How does a binder grip a surface where greasy side chains lie beside charged ones? On this MoaD family protein from Archaeoglobi, phenylalanine and methionine share the strands with lysine and glutamate. Covering nonpolar groups generally pays, while taking water away from a charge is costly unless a partner is waiting.

Target sequence: MPRVKIKLFANLREIAGVKEDFVEAETLEEALREIIKKYPALEEKIFPDGELNKSLNIMVNGIHSELQKELREGDEIAIFPPVAGG

Starting binder, a nanobody: QVQLVESGGGVVQAGGSLRLSCAASGSGLIVLVMAWYRQAPGNVRRLVAAIMMDSGKSNYEDSVRGRFTISRDNAENTVSLQMNSLKPEDTAIYYCNVWYSYVGSDDIHESWGQGTQVTVSS

The predicted pose of the binder on its target:
């Protein structure tokens, strides 16, 4: 299982109490589920009502990525909350 | 507000090289991700390469992998794209893209450079 880093930004850091952590996962969705197992308070921000929050900006190594994105050892996942205001 | 200064575009023969540079500046700026996108005539803007500014982790479009190298200077909030073995199909307007925040703010922002033309002739 690839070991990957998840970086949390803005209010997600406050909710989780950490800036980043590591998980083992083969896909982006699996990584998101694994970080929620570690920090359950993130669930409402990432999967409200069981569906991916489409307002989040989720990047793998700097590229916006879909839940099915296959991960590689050492990948970095950044989760940015929605851009404030318009 | 963020300022993006792009440089390095131009006309080059096939097989040649160019180096693009983009510097982000602004008071209290925290640059998170920088990237290069390109847009050929009649096409949508597409990713070329991206880099995580704190770690240097990067990713590339398949057609440029092995020929282009993205690098960053985190202290100067600058990204560079070394383009080697250029082909006519690399001809496009290249745009710097930045994701950033400000010290003391939870807000995340995105900005684009004005674009620089790269033309590869045979």

Residues are numbered sequentially along each chain, without an antibody numbering scheme. Nothing here is measured in a lab: the structures are computed, and each effect is judged from the modelled interface. Every trial modifies the best design so far, called the reference.

## Trial 1: Val33Ile/Val103Ala

The binder's Val33, in CDR1, rests against the target's Met59, Gly62 and Phe80, while Val103 in CDR3 makes no lasting contact. Which should bind more tightly, Val33Ile/Val103Ala or the starting design?

Prediction: The variant, which becomes the reference.

Ile33 touches Gly62 and Phe80, the binder's Trp99 now reaches Phe80 too, and Ala103 stays uninvolved. Better packing around Phe80 is a plausible cause, though neither substitution is tested alone.

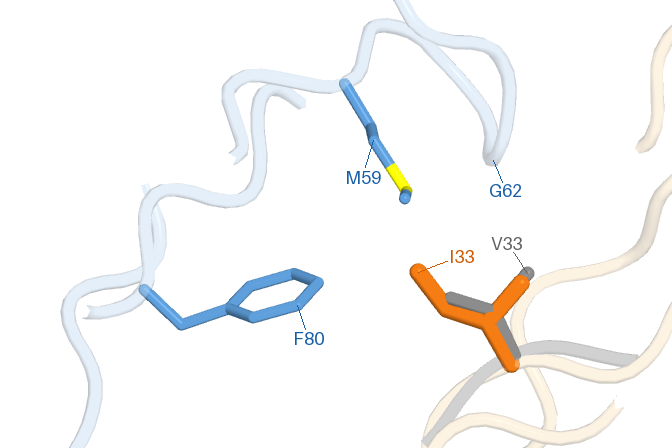
Val33Ile near Met59, Gly62 and Phe80, with the old side chain gray, the new one orange and target residues blue. The close-ups each come from a single predicted structure, whose polar contacts are dashed; the text goes by what most predictions agree on, which may be fewer bonds.

## Trial 2: Trp99Leu

Trp99 in CDR3 lies across the target's Asn57, Met59 and Phe80. Is Trp99Leu expected to gain or lose affinity?

Prediction: It loses affinity.

Leucine keeps Met59 and Phe80 but misses Asn57, and the binder's Ile33 loses Phe80. New contacts from the binder's Ile108 to the target's Val83 and Ala84 do not compensate. The broad indole ring probably covers this patch better.

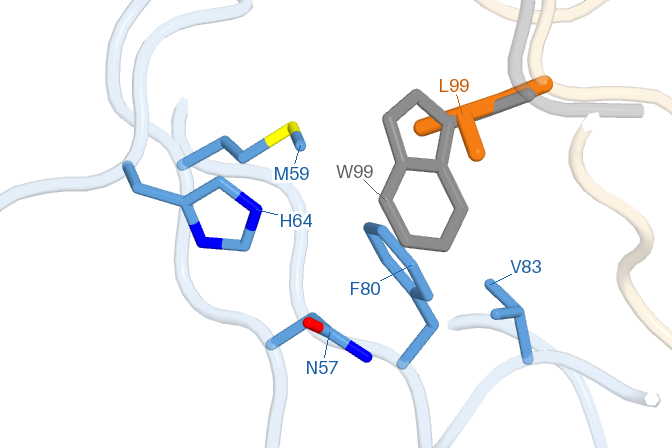
Trp99Leu with the target's Asn57, Met59, His64, Phe80 and Val83.

## Trial 3: Ala50Phe

Ala50 in CDR2 sits against the target's Gly62. Is Ala50Phe predicted to be a better, worse or equivalent binder?

Prediction: A far worse binder.

No reliable complex emerges. An alanine touching a glycine implies a close approach to the target's backbone, which likely leaves no room for a ring.

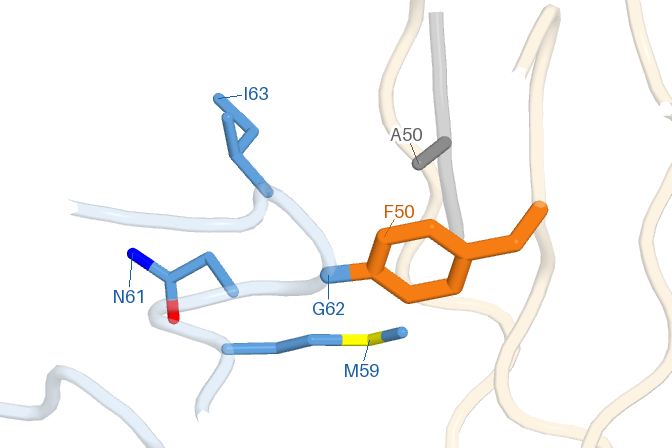
Ala50Phe with the target's Met59, Asn61, Gly62 and Ile63.

## Trial 4: Met52Lys/Ser58Asn

In CDR2, Met52 leans on the target's Lys7 and Asn61, and Ser58 only grazes Asn61. Which is modelled to bind more tightly, Met52Lys/Ser58Asn or the reference?

Prediction: The reference, by a wide margin.

The variant has no dependable binding position. Placing a positive charge beside Lys7 could be the trouble, but a contribution from Asn58 cannot be excluded.

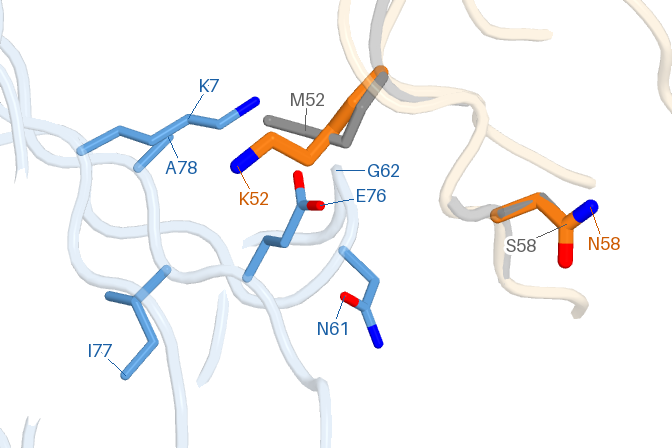
Met52Lys/Ser58Asn laid onto the earlier design's pose, near the target's Lys7, Asn61 and Glu76.

## Trial 5: Asp54Glu

Asp54 in CDR2 forms a salt bridge with the target's Lys7, while lying close to the like-charged Glu76. Should Asp54Glu gain or lose affinity?

Prediction: Neither; affinity is about the same, and Asp54 stays.

Glutamate preserves the bridge and is no longer close to Glu76, with no evident benefit. Either acid seems able to serve Lys7.

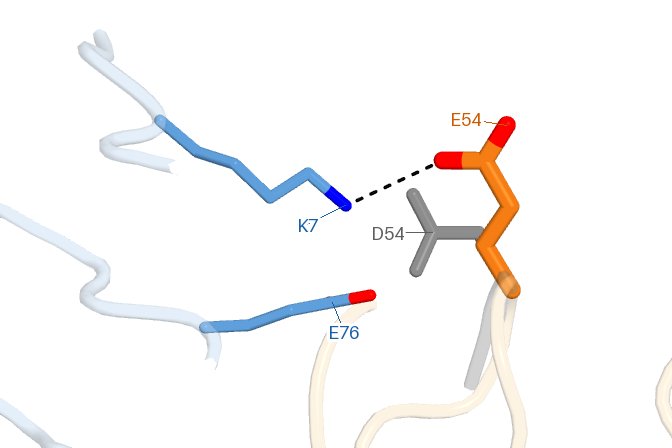
Asp54Glu with the target's Lys7 and Glu76.

## Trial 6: Leu32Thr

In the reference, Leu32 of CDR1 touches the target's Phe9. Does Leu32Thr look like a better, worse or equivalent binder?

Prediction: A worse binder.

The contacts alone do not explain this: threonine touches both Phe9 and Phe80, and the binder's Asp106 gains a salt bridge to the target's Arg13. Perhaps a small, polar side chain covers the aromatic rings poorly.

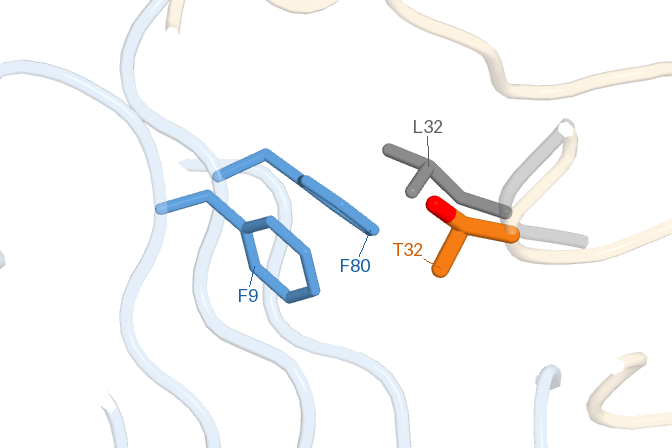
Leu32Thr with the target's Phe9 and Phe80.

## Trial 7: Asn59Leu

The binder's Asn59, in CDR2, meets the target's Ile63. Which should hold the target more tightly, Asn59Leu or the reference?

Prediction: The reference, by far.

Leucine looks like a natural partner for isoleucine, yet the modelled complex becomes unreliable. The position may need a polar group, or may not fit leucine's shape.

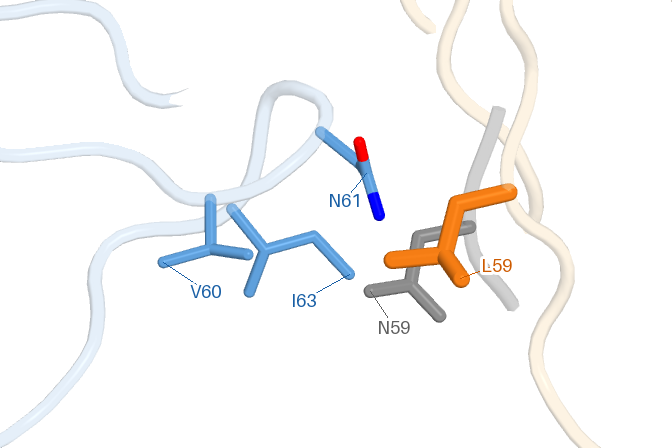
Asn59Leu with the target's Val60, Asn61 and Ile63.

## Trial 8: Ile33Glu/Trp99Thr

The binder's Ile33 covers the target's Gly62 and Phe80, and Trp99 covers Asn57, Met59 and Phe80. Is affinity expected to rise or fall with Ile33Glu/Trp99Thr?

Prediction: It falls sharply.

No convincing arrangement of the two proteins is found. Adding a charge to this largely nonpolar patch and removing a big ring could each do damage, and their effects cannot be separated.

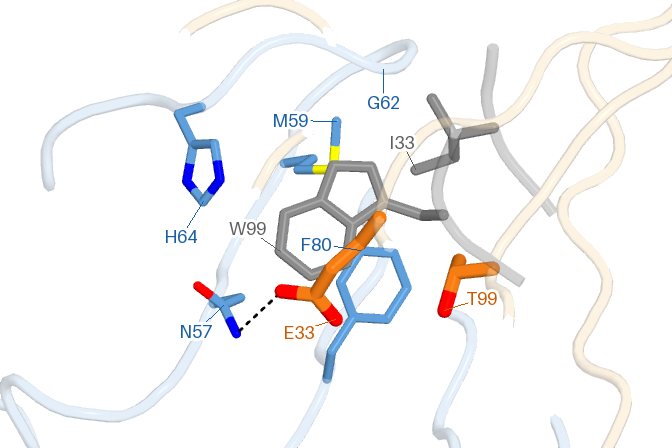
Ile33Glu/Trp99Thr with the target's Asn57, Met59, Gly62, His64 and Phe80.

## Trial 9: Leu32Tyr

The binder still has Leu32 against the target's Phe9. Is Leu32Tyr predicted to bind better, worse or equally well?

Prediction: Better, and it becomes the reference.

Tyrosine spans Phe9 and Phe80, and the binder's Ile108 gains a backbone-to-backbone hydrogen bond with the target's Ala84. Threonine reaches the same phenylalanines in trial 6, so the advantage probably lies in the broad aromatic surface laid against them.

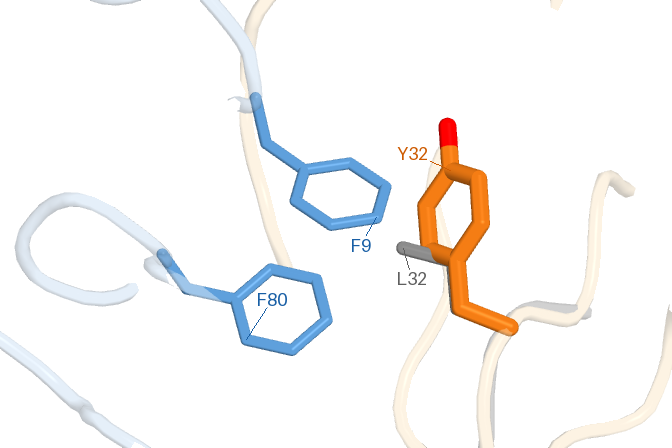
Leu32Tyr with the target's Phe9 and Phe80.

## Trial 10: Asp54Leu

The binder's Asp54 remains paired with the target's Lys7, near Glu76. Between Asp54Leu and the reference, which should bind more tightly?

Prediction: The reference, by a large margin.

Leucine only brushes Lys7, and the binder's Met52 loses its contact with that lysine as well. The salt bridge appears to be worth much more than any relief from repulsion by Glu76.

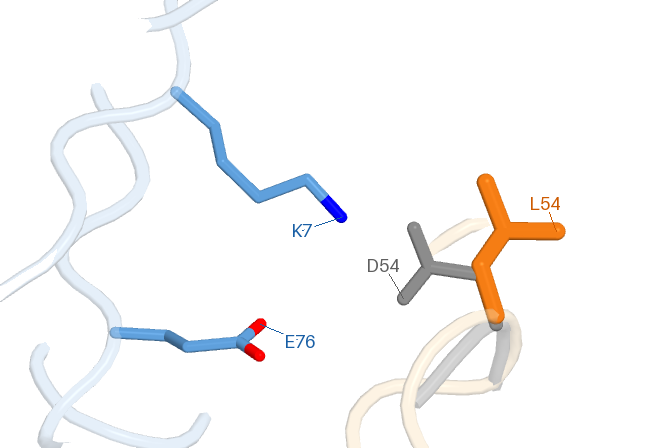
Asp54Leu with the target's Lys7 and Glu76.

## Trial 11: His109Tyr/Glu110Met

In CDR3, His109 skims the target's Val83 and Ala84, and Glu110 skims Val83. Should His109Tyr/Glu110Met gain or lose affinity?

Prediction: It gains affinity, and both substitutions carry forward.

Tyr109 settles onto Ala84, while Met110 still makes only slight contact with Val83. This nonpolar stretch plausibly prefers less polar neighbors, but the gain belongs to the pair.

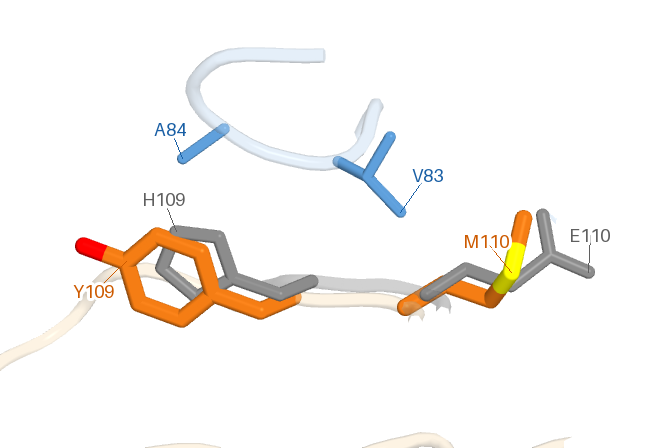
His109Tyr/Glu110Met with the target's Val83 and Ala84.

## Trial 12: Asp54Gly

Asp54Gly removes the binder side chain that bridges to the target's Lys7. Is the expected result a better, worse or equivalent binder?

Prediction: A much worse binder.

Glycine makes no stable contact. The binder's Met52 loses Lys7 and Asp106 loses Ala10, although Lys57 gains a hydrogen bond to the target's Gly74 backbone. Since leucine fares badly too and glutamate is tolerated, the missing charge is the likeliest cause.

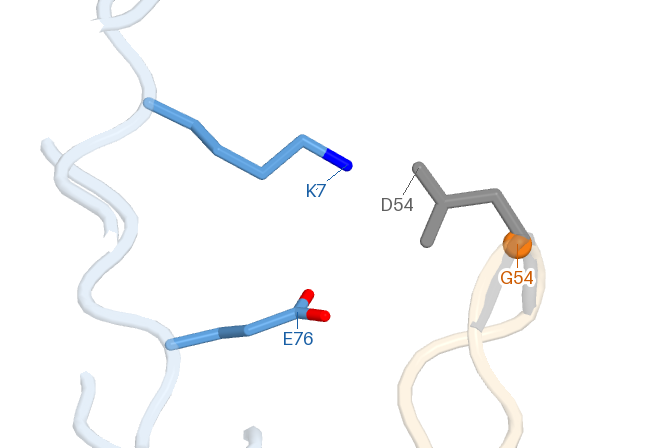
Asp54Gly with the target's Lys7 and Glu76.

## Trial 13: Asp54Tyr/Ile108Tyr

The binder's Asp54 holds the target's Lys7. Ile108, in CDR3, nestles against Phe9, Phe80 and Pro81, with its backbone hydrogen-bonded to Ala84. Which is predicted to bind more tightly, Asp54Tyr/Ile108Tyr or the reference?

Prediction: The reference, by a long way.

The variant yields no trustworthy complex. Losing the acid at 54 could be enough to explain that, so this says little about Tyr108.

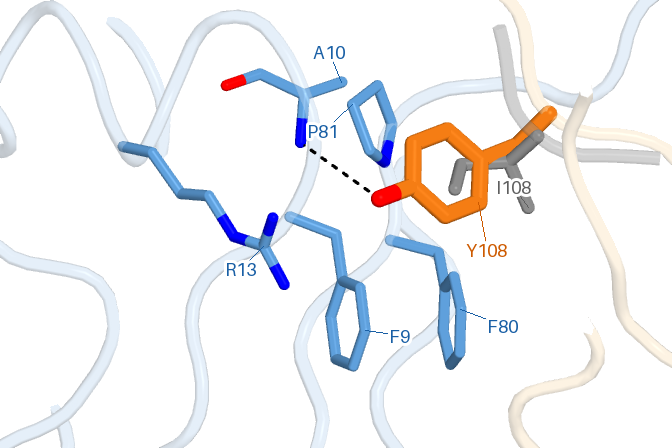
Ile108Tyr with the target's Phe9, Ala10, Arg13, Phe80 and Pro81.

## Trial 14: Asp107Asn/Ile108Tyr

In CDR3, Asp107 touches the target's Ala84, and Ile108 touches Phe9, Phe80 and Pro81. Is Asp107Asn/Ile108Tyr expected to gain or lose affinity?

Prediction: It loses affinity.

Asn107 stays on Ala84. Tyr108 keeps isoleucine's contacts, including the backbone bond, and adds Ala10, which the binder's Asp106 loses. The ring may crowd the loop, or the lost charge may matter; the contacts do not settle it.

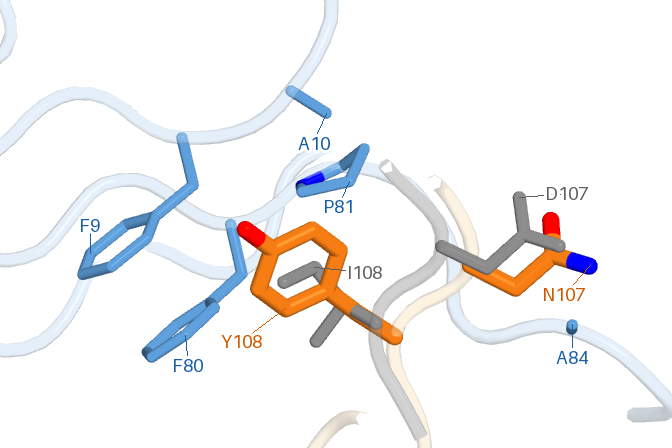
Asp107Asn/Ile108Tyr with the target's Phe9, Ala10, Phe80, Pro81 and Ala84.

## Trial 15: Ile108Leu/Met110Phe

The binder's Ile108 sits among the target's Phe9, Phe80 and Pro81, while Met110 hardly reaches Val83. Should Ile108Leu/Met110Phe be a better, worse or equivalent binder?

Prediction: A far worse binder.

Leu108 keeps Phe80 and the backbone bond but loses Phe9 and Pro81. Phe110 rests on Val83 and Lys57 bonds to the target's Gly74, yet Trp99 loses Phe80 and Asp106 loses Ala10. Either substitution could be disturbing the fit of CDR3.

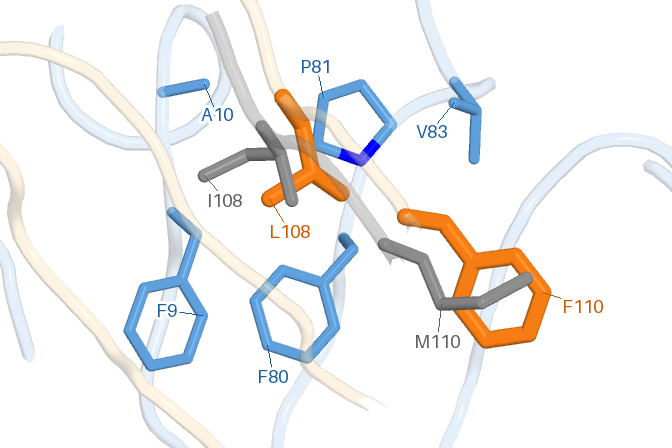
Ile108Leu/Met110Phe with the target's Phe9, Ala10, Phe80, Pro81 and Val83.

## Trial 16: Asn59Asp

The binder's Asn59 still lies against the target's Ile63. Which is modelled as the tighter binder, Asn59Asp or the reference?

Prediction: Asn59Asp, which becomes the reference.

Aspartate keeps the Ile63 contact, and the binder's Asp106 loses Ala10; neither accounts for the gain. Alongside the leucine result, this suggests that a compact polar side chain suits the position.

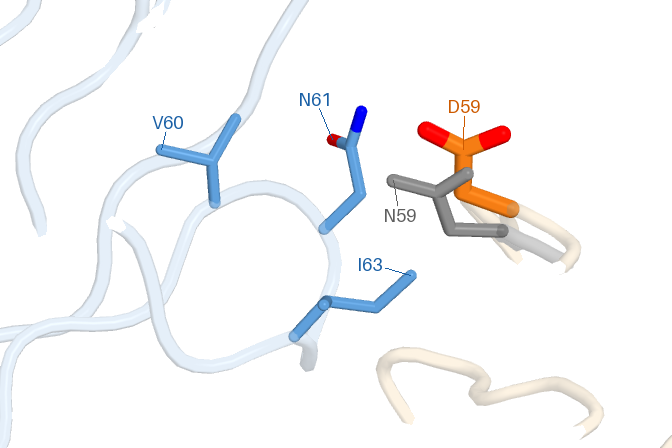
Asn59Asp with the target's Val60, Asn61 and Ile63.

## Trial 17: Tyr109Trp

The binder's Tyr109 rests on the target's Ala84. Should affinity go up or down with Tyr109Trp?

Prediction: Neither; it is roughly conserved, and Tyr109 stays.

Tryptophan touches the same alanine, so its extra ring seems to find little more to cover.

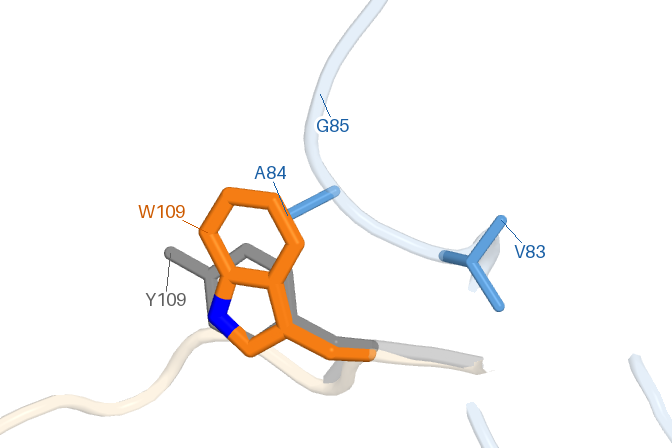
Tyr109Trp with the target's Val83, Ala84 and Gly85.

## What this target wants

The best design overall comes from trial 16 and carries Leu32Tyr/Val33Ile/Asn59Asp/Val103Ala/His109Tyr/Glu110Met. It is predicted to bind far better than the start, with a confidently modelled interface.

Final sequence: QVQLVESGGGVVQAGGSLRLSCAASGSGLIVYIMAWYRQAPGNVRRLVAAIMMDSGKSDYEDSVRGRFTISRDNAENTVSLQMNSLKPEDTAIYYCNVWYSYAGSDDIYMSWGQGTQVTVSS

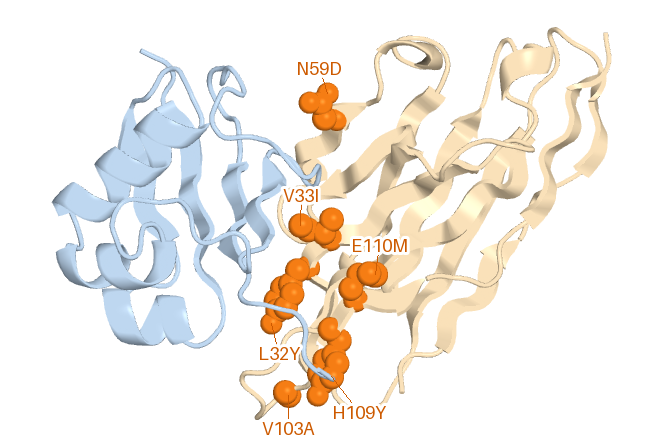
The final complex, with the target pale blue, the binder pale orange and side chains that differ from the start as orange spheres.

The predictions favor well-fitted nonpolar cover over the target's Phe9, Met59 and Phe80. In the binder, that means tyrosine at 32 and tryptophan at 99, supported by isoleucines at 33 and 108, although those two are never varied alone. Along the target's Val83 and Ala84, they favor the backbone hydrogen bond from 108 and the Tyr109/Met110 pair, with tryptophan equally acceptable at 109.

In CDR2, they favor an acid at 54 for the target's Lys7, a small residue at 50 against Gly62, and aspartate at 59 beside Ile63. They argue against neutralizing 54, adding bulk at 50, putting leucine at 59 or shrinking 32 or 99, and more tentatively against lysine at 52 or a charge at 33. Extra contacts alone are a poor guide, since the predicted gains seem to depend on a side chain's shape and polarity suiting its neighbors.